The target was the arsenate reductase ArsC from Myxococcus, possibly a single domain of it: MKTVIFAGEGVAGVAQLAAACFGALADPQKAQAIVAGTKAADNYHPLVAAALREMEVEKTDGKVVVLTPELAKSAAHIVTSVGSSVAKGIQGPQRVEWPPMDSPEDKKSFQEVEPIRDAIAALVSGFVEENGWGRPT

The starting binder was a nanobody (VHH) of 117 residues: QVQLQESGGGLVQPGGSLRLSCAASGFTISKYFMRWYRQAPGEEREFVAFIIGPRGVTNYADSVKGRFTISRDNGKNTLYLQMNSLKPEDTAVYFCVASGPYEGPSWGQGTQVTVSS

Residues are numbered sequentially along each chain, without an antibody numbering scheme. The site was largely helical. It combined a nonpolar surface (L25, M55, A121, A122, L123) with acidic residues (E54, E56, E114, D118, E129), the basic R117 and the target's C-terminal tail (G134 to T137). The nanobody met it with all three CDR loops and part of its framework.

All structures and binding outcomes here are computational predictions, computed rather than measured by experiment. Each design was made from, and compared with, the best one so far, called the template. At first this was the starting nanobody.

The first design carried S99E in CDR3 and was less likely to bind, by the model. The serine had only grazed the target's D118 and A122, and the mutant could not be placed with confidence. A glutamate here would bring negative charge close to D118, so repulsion is a plausible cause.

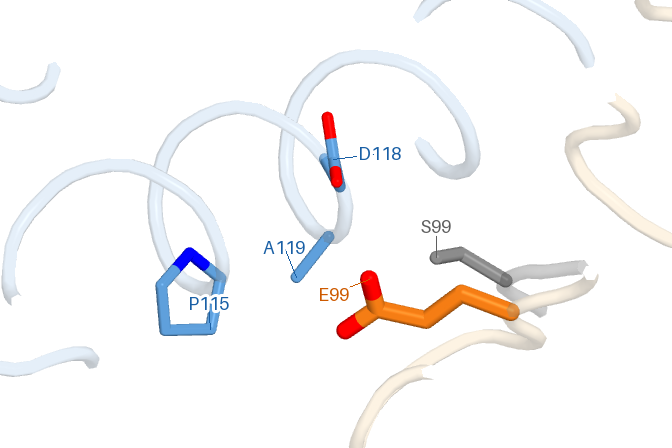
S99E beside target P115, D118 and A119, with the old side chain gray, the new one orange and the target's residues blue. The close-ups each come from a single predicted structure, whose polar contacts are dashed; a bond that most other predictions lack is treated as absent in the text.

P101L, also in CDR3, was expected to reduce affinity. The proline had rested against the target's A122 and L123, whereas the leucine version had no reliable pose. Leucine suits a nonpolar surface in principle, but it is larger and lacks the ring that restrains the backbone. Shape or loop rigidity may have mattered more than hydrophobicity.

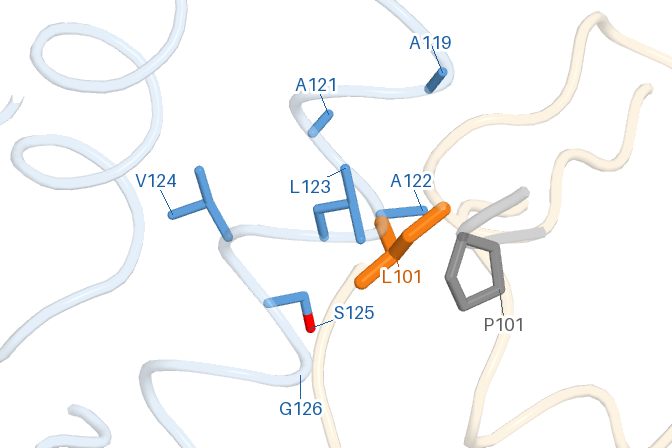
P101L, laid onto the template's pose, near target A119, A122 and L123.

The next design paired G53I in CDR2 with Y102F in CDR3, and the calculation strongly disfavored it. G53 had lightly touched the target's S125, and Y102 had lain against the target's P99 and L123. No dependable complex emerged. Isoleucine may have crowded a tight turn, or the tyrosine hydroxyl may have been missed, but the two effects could not be separated.

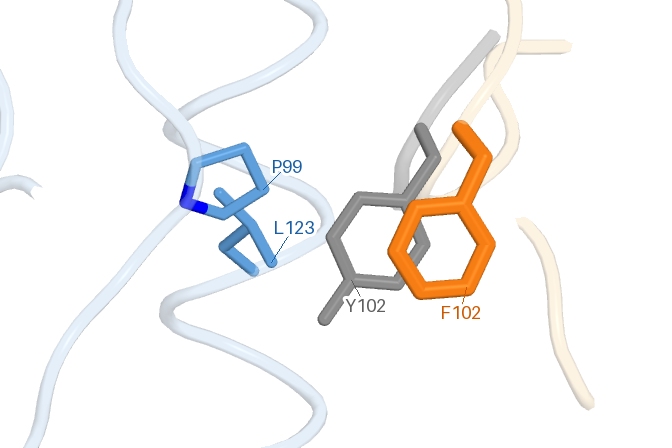
Y102F, laid onto the template's pose, with target P99 and L123.

With F33I in CDR1 and F50L in CDR2, the nanobody was less likely to bind, by the model. Both rings had contacted the target's M55, with F33 also covering its D118 and A121, and F50 its V57. The mutant's position was uncertain. Smaller aliphatic side chains probably filled this space less well, though neither mutation could be blamed individually.

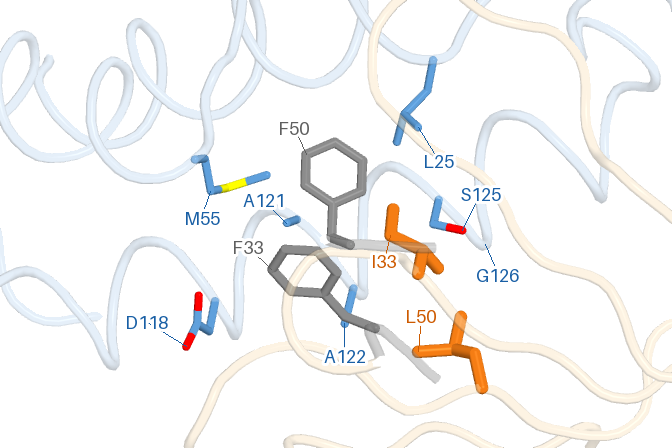
F33I and F50L, with target residues including M55, D118 and A121.

P105R, toward the end of CDR3, was disfavored by the calculation. The proline had made only slight contact with the target's P115 and D118. The arginine packed against the target's E114 and D118 and formed salt bridges with both, but it also came near the target's positively charged R117. That repulsion, or the loss of proline's hold on the loop, may have outweighed the new ion pairs.

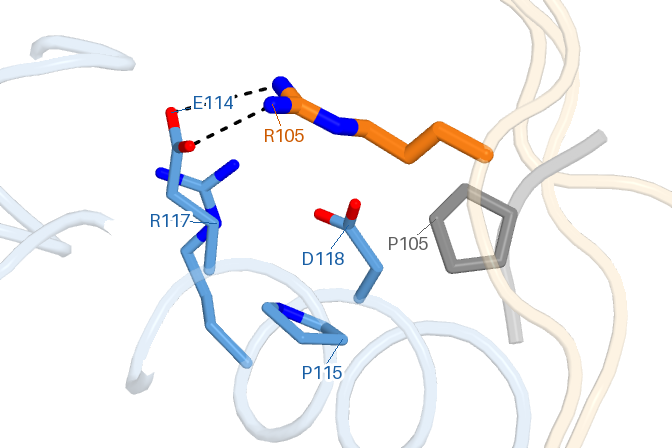
P105R among target E114, P115, R117 and D118.

Combining R35S in CDR1 with P54F in CDR2 was expected to reduce affinity sharply. R35 had formed a salt bridge with the target's D118, and P54 had sat against the target's E129. The model found no convincing arrangement for the mutant. Serine cannot replace that charge, and phenylalanine puts bulk where a compact proline had been, so either could have done the damage.

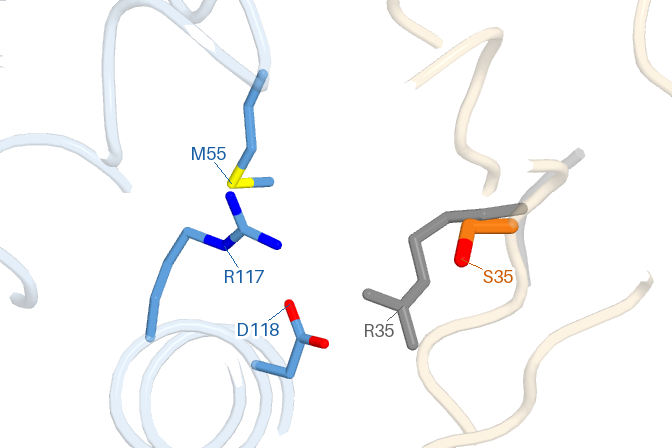
R35S with target M55, R117 and D118.

R35K, together with R55N in CDR2, was expected to enhance affinity. Where R35 had paired with the target's D118, the lysine formed salt bridges with both D118 and E114, although it remained near the target's R117. R55 had lain along the target's G134, R135 and T137, close to the like charge of the target's K30. The asparagine removed that charge, kept contact with T137 and hydrogen-bonded to the backbone of R135. Both changes made chemical sense, but neither was tested alone, so the credit belonged to the pair. This design became the template.

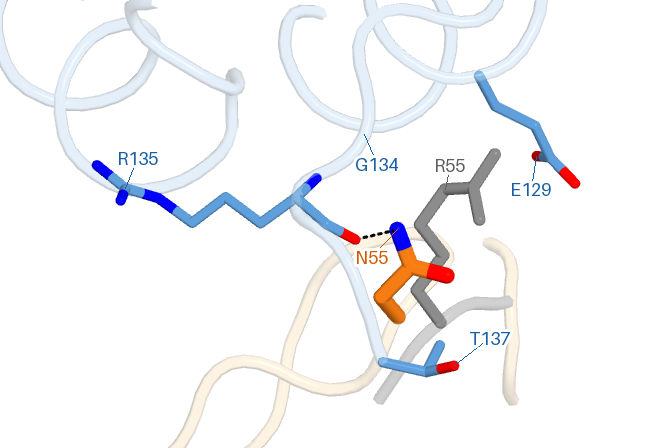
R55N with target E129, G134, R135 and T137.

On this template, F50I made the nanobody less likely to bind, by the model. The phenylalanine had packed against the target's M55, while the isoleucine met the target's A122 in a different binding pose. The rearrangement suggested that the ring helped seat the nanobody over M55, in line with the earlier design containing F50L.

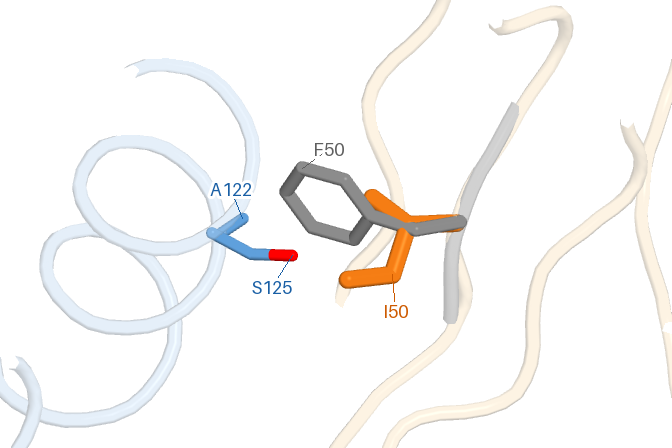
F50I near target A122 and S125, with the old binder laid onto the new pose.

The calculation weighed heavily against N55F. The asparagine's hydrogen bond to the backbone of target R135 and its contact with T137 gave way to a phenylalanine lying on the target's G134. Hydrogen bonds appeared elsewhere, from binder Y37 to target E54 and from binder S99 to target D118, without making up the loss. The tail seemed better served by a polar side chain than by a ring unable to bond to its backbone.

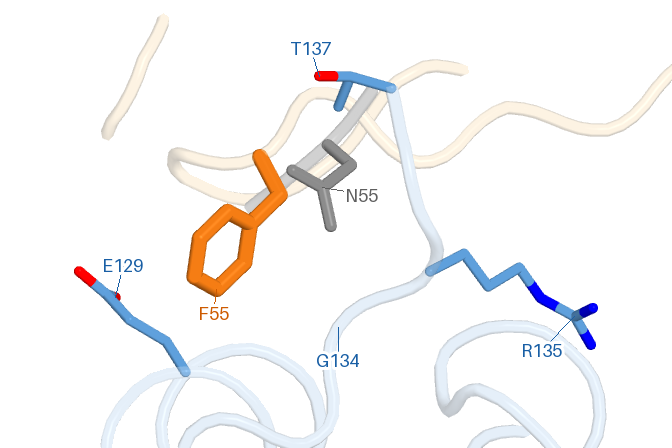
N55F with target E129, G134, R135 and T137.

F33E gave a design far less likely to bind, by the model. The ring's packing against the target's M55, D118 and A121 was lost, and the nanobody adopted another pose in which the glutamate hydrogen-bonded to the target's S125. In the old position, a carboxylate would have been partly buried beside D118, a likely reason for the move.

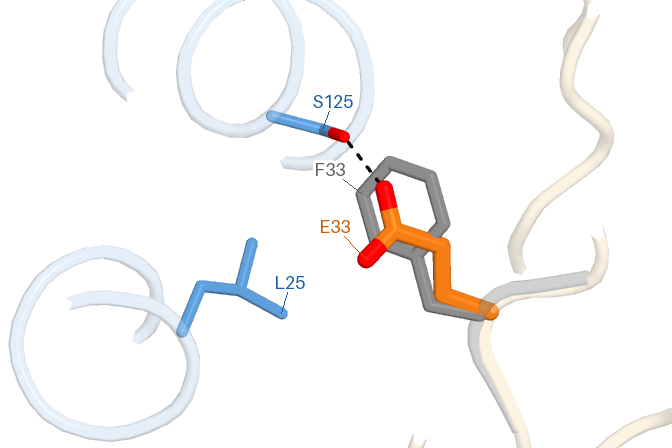
F33E near target L25 and S125, with the old binder laid onto the new pose.

Two neighboring CDR2 mutations, I52K and G53H, were expected to reduce affinity greatly. I52 had fitted against the target's L25, A121 and S125, and the backbone of G53 had hydrogen-bonded to S125. The mutant yielded no trustworthy pose. Lysine would bring charge into a mostly nonpolar contact, and histidine would add bulk where the backbone approached the target. Either could explain the result.

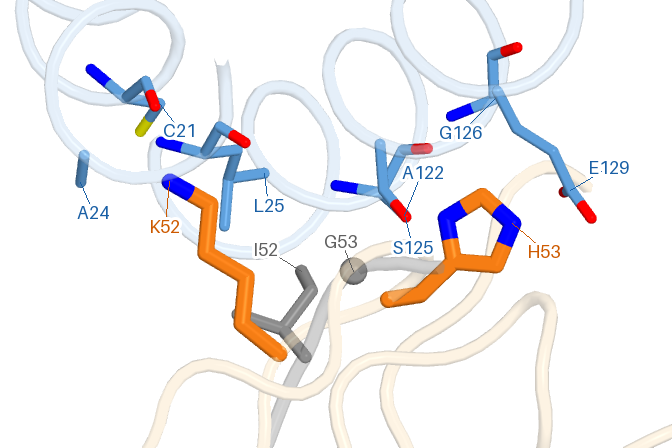
I52K and G53H, laid onto the template's pose, with target residues including L25, A122 and S125.

P54R was strongly disfavored by the calculation. The proline had contacted the target's V128 and E129, while the arginine kept only E129 and formed no salt bridge with it. New hydrogen bonds from binder Y37 to target E54, and from the backbone of binder D62 to target E56, did not compensate. Proline probably contributed both a close nonpolar fit and a well-defined CDR2 turn.

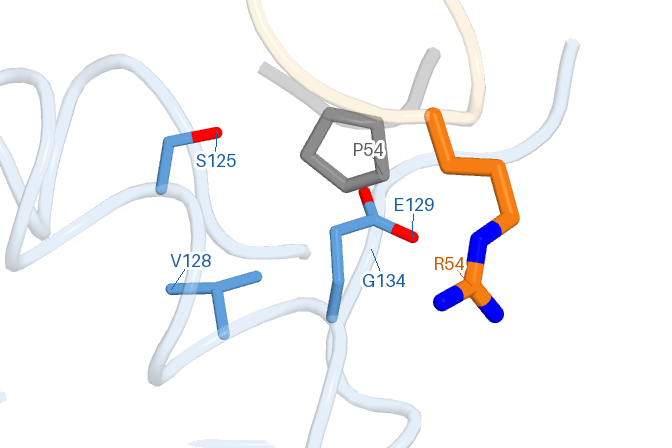
P54R with target S125, V128, E129 and G134.

After K35Q, the nanobody was much less likely to bind, by the model. The lysine had formed salt bridges with the target's E114 and D118, and the glutamine version could not be positioned reliably. Glutamine is nearly as long but neutral, so this single mutation pointed to a need for positive charge, even with the target's R117 nearby.

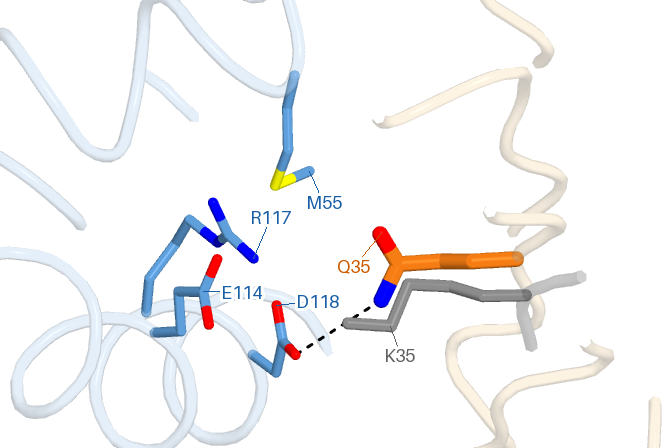
K35Q with target M55, E114, R117 and D118.

A design with F33L and S99P was expected to reduce affinity by a wide margin. F33 had covered the target's M55, D118 and A121, and S99 had also touched D118. How the mutant would sit was unresolved. Leucine offers less surface than phenylalanine, and proline removes a backbone NH and could bend CDR3, but their separate contributions were unknown.

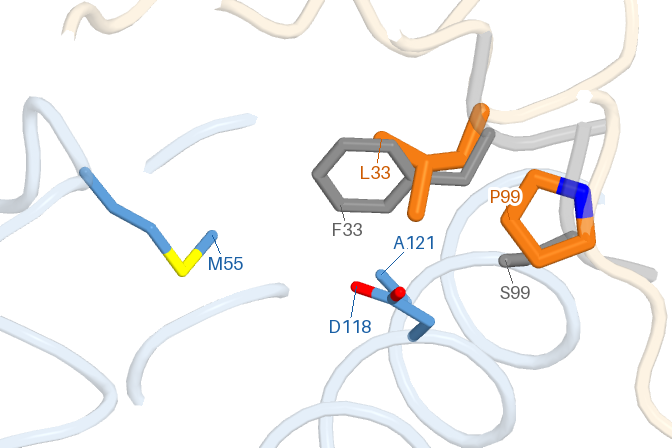
F33L and S99P with target M55, D118 and A121.

S99N was favored by the calculation. Like the serine, the asparagine packed against the target's D118, so the contacts did not explain the gain. A somewhat larger neutral, polar side chain may fit better there, without the charge of glutamate or the backbone constraint of proline. The mutation joined R35K and R55N in the new template.

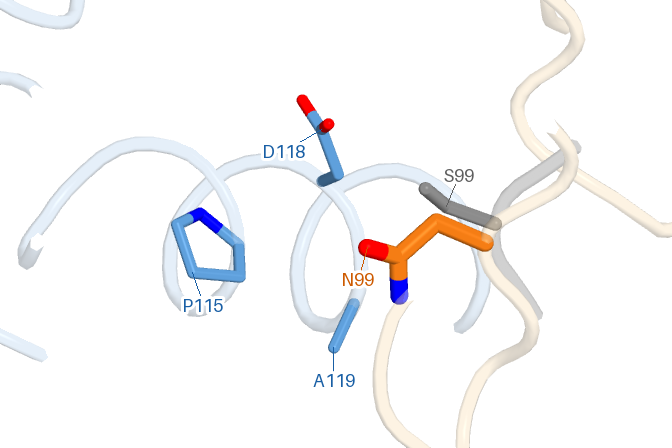
S99N beside target P115, D118 and A119.

Adding S30M in CDR1 and G100P in CDR3 left the nanobody far less likely to bind, by the model. Both original residues were marginal contacts, S30 with the target's S125 and G100 with its A119 and A122. No credible pose was obtained. With so little contact to lose, a proline-induced change in CDR3 shape was a reasonable guess, although the methionine could not be excluded.

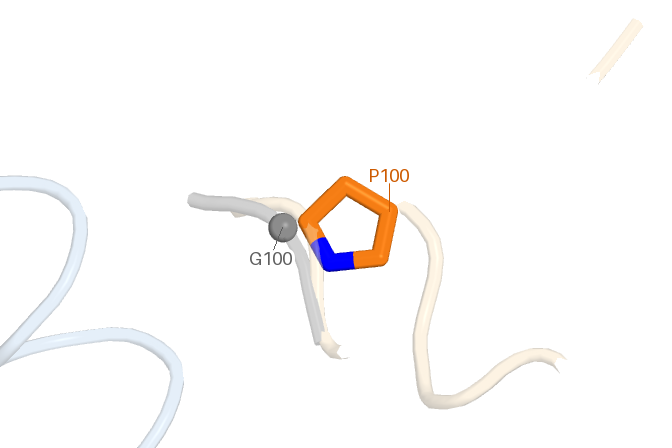
G100P, with no target residue close enough to be drawn.

N59R in CDR2, combined with P101V, was strongly disfavored by the calculation. N59 had hydrogen-bonded to the backbone of target E54 and rested against E56, while P101 had contacted the target's A122 and L123. The mutant's placement was again uncertain. Arginine might have been too long to preserve the hydrogen bond, despite the acidic neighbors, and valine removed the same proline ring as the earlier leucine. Neither effect was isolated.

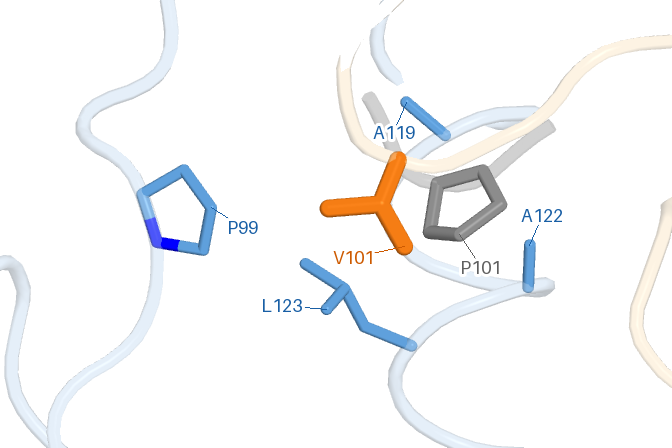
P101V with target P99, A119, A122 and L123.

The best design overall carried R35K, R55N and S99N: QVQLQESGGGLVQPGGSLRLSCAASGFTISKYFMKWYRQAPGEEREFVAFIIGPNGVTNYADSVKGRFTISRDNGKNTLYLQMNSLKPEDTAVYFCVANGPYEGPSWGQGTQVTVSS

It was far more likely to bind than the starting nanobody, by the model, although its predicted interface was only moderately confident.

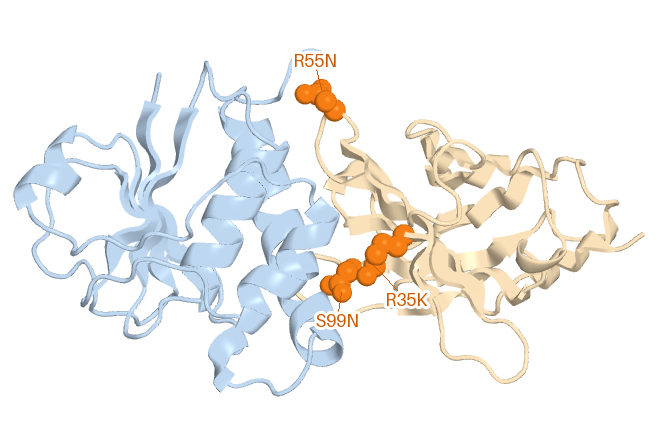
The final complex, with the target pale blue, the binder pale orange and the side chains that differ from the start shown as orange spheres.

For this target, the predictions favor a nonpolar center with carefully placed polar groups around it. Binder F33 and F50 supply aromatic rings over the target's M55, and I52 covers the target's L25 and A121. Binder position 35 calls for a positive charge, lysine in the best design, facing the target's E114 and D118. Neutral, polar asparagine is favored at binder position 99, beside D118, and at 55, where it bonds to the backbone of the target's tail. The prolines at binder positions 54 and 101 are best kept. So are G53, N59, G100 and Y102, though these were only changed in pairs, and the evidence for them, as for I52, is weaker.

The predictions argue against acidic residues near the target's D118, smaller replacements for the central rings, a neutral residue at binder position 35 and a hydrophobic ring at 55. They also discourage adding arginine simply because an acidic residue is close: at binder position 105, even new salt bridges came with lower expected affinity.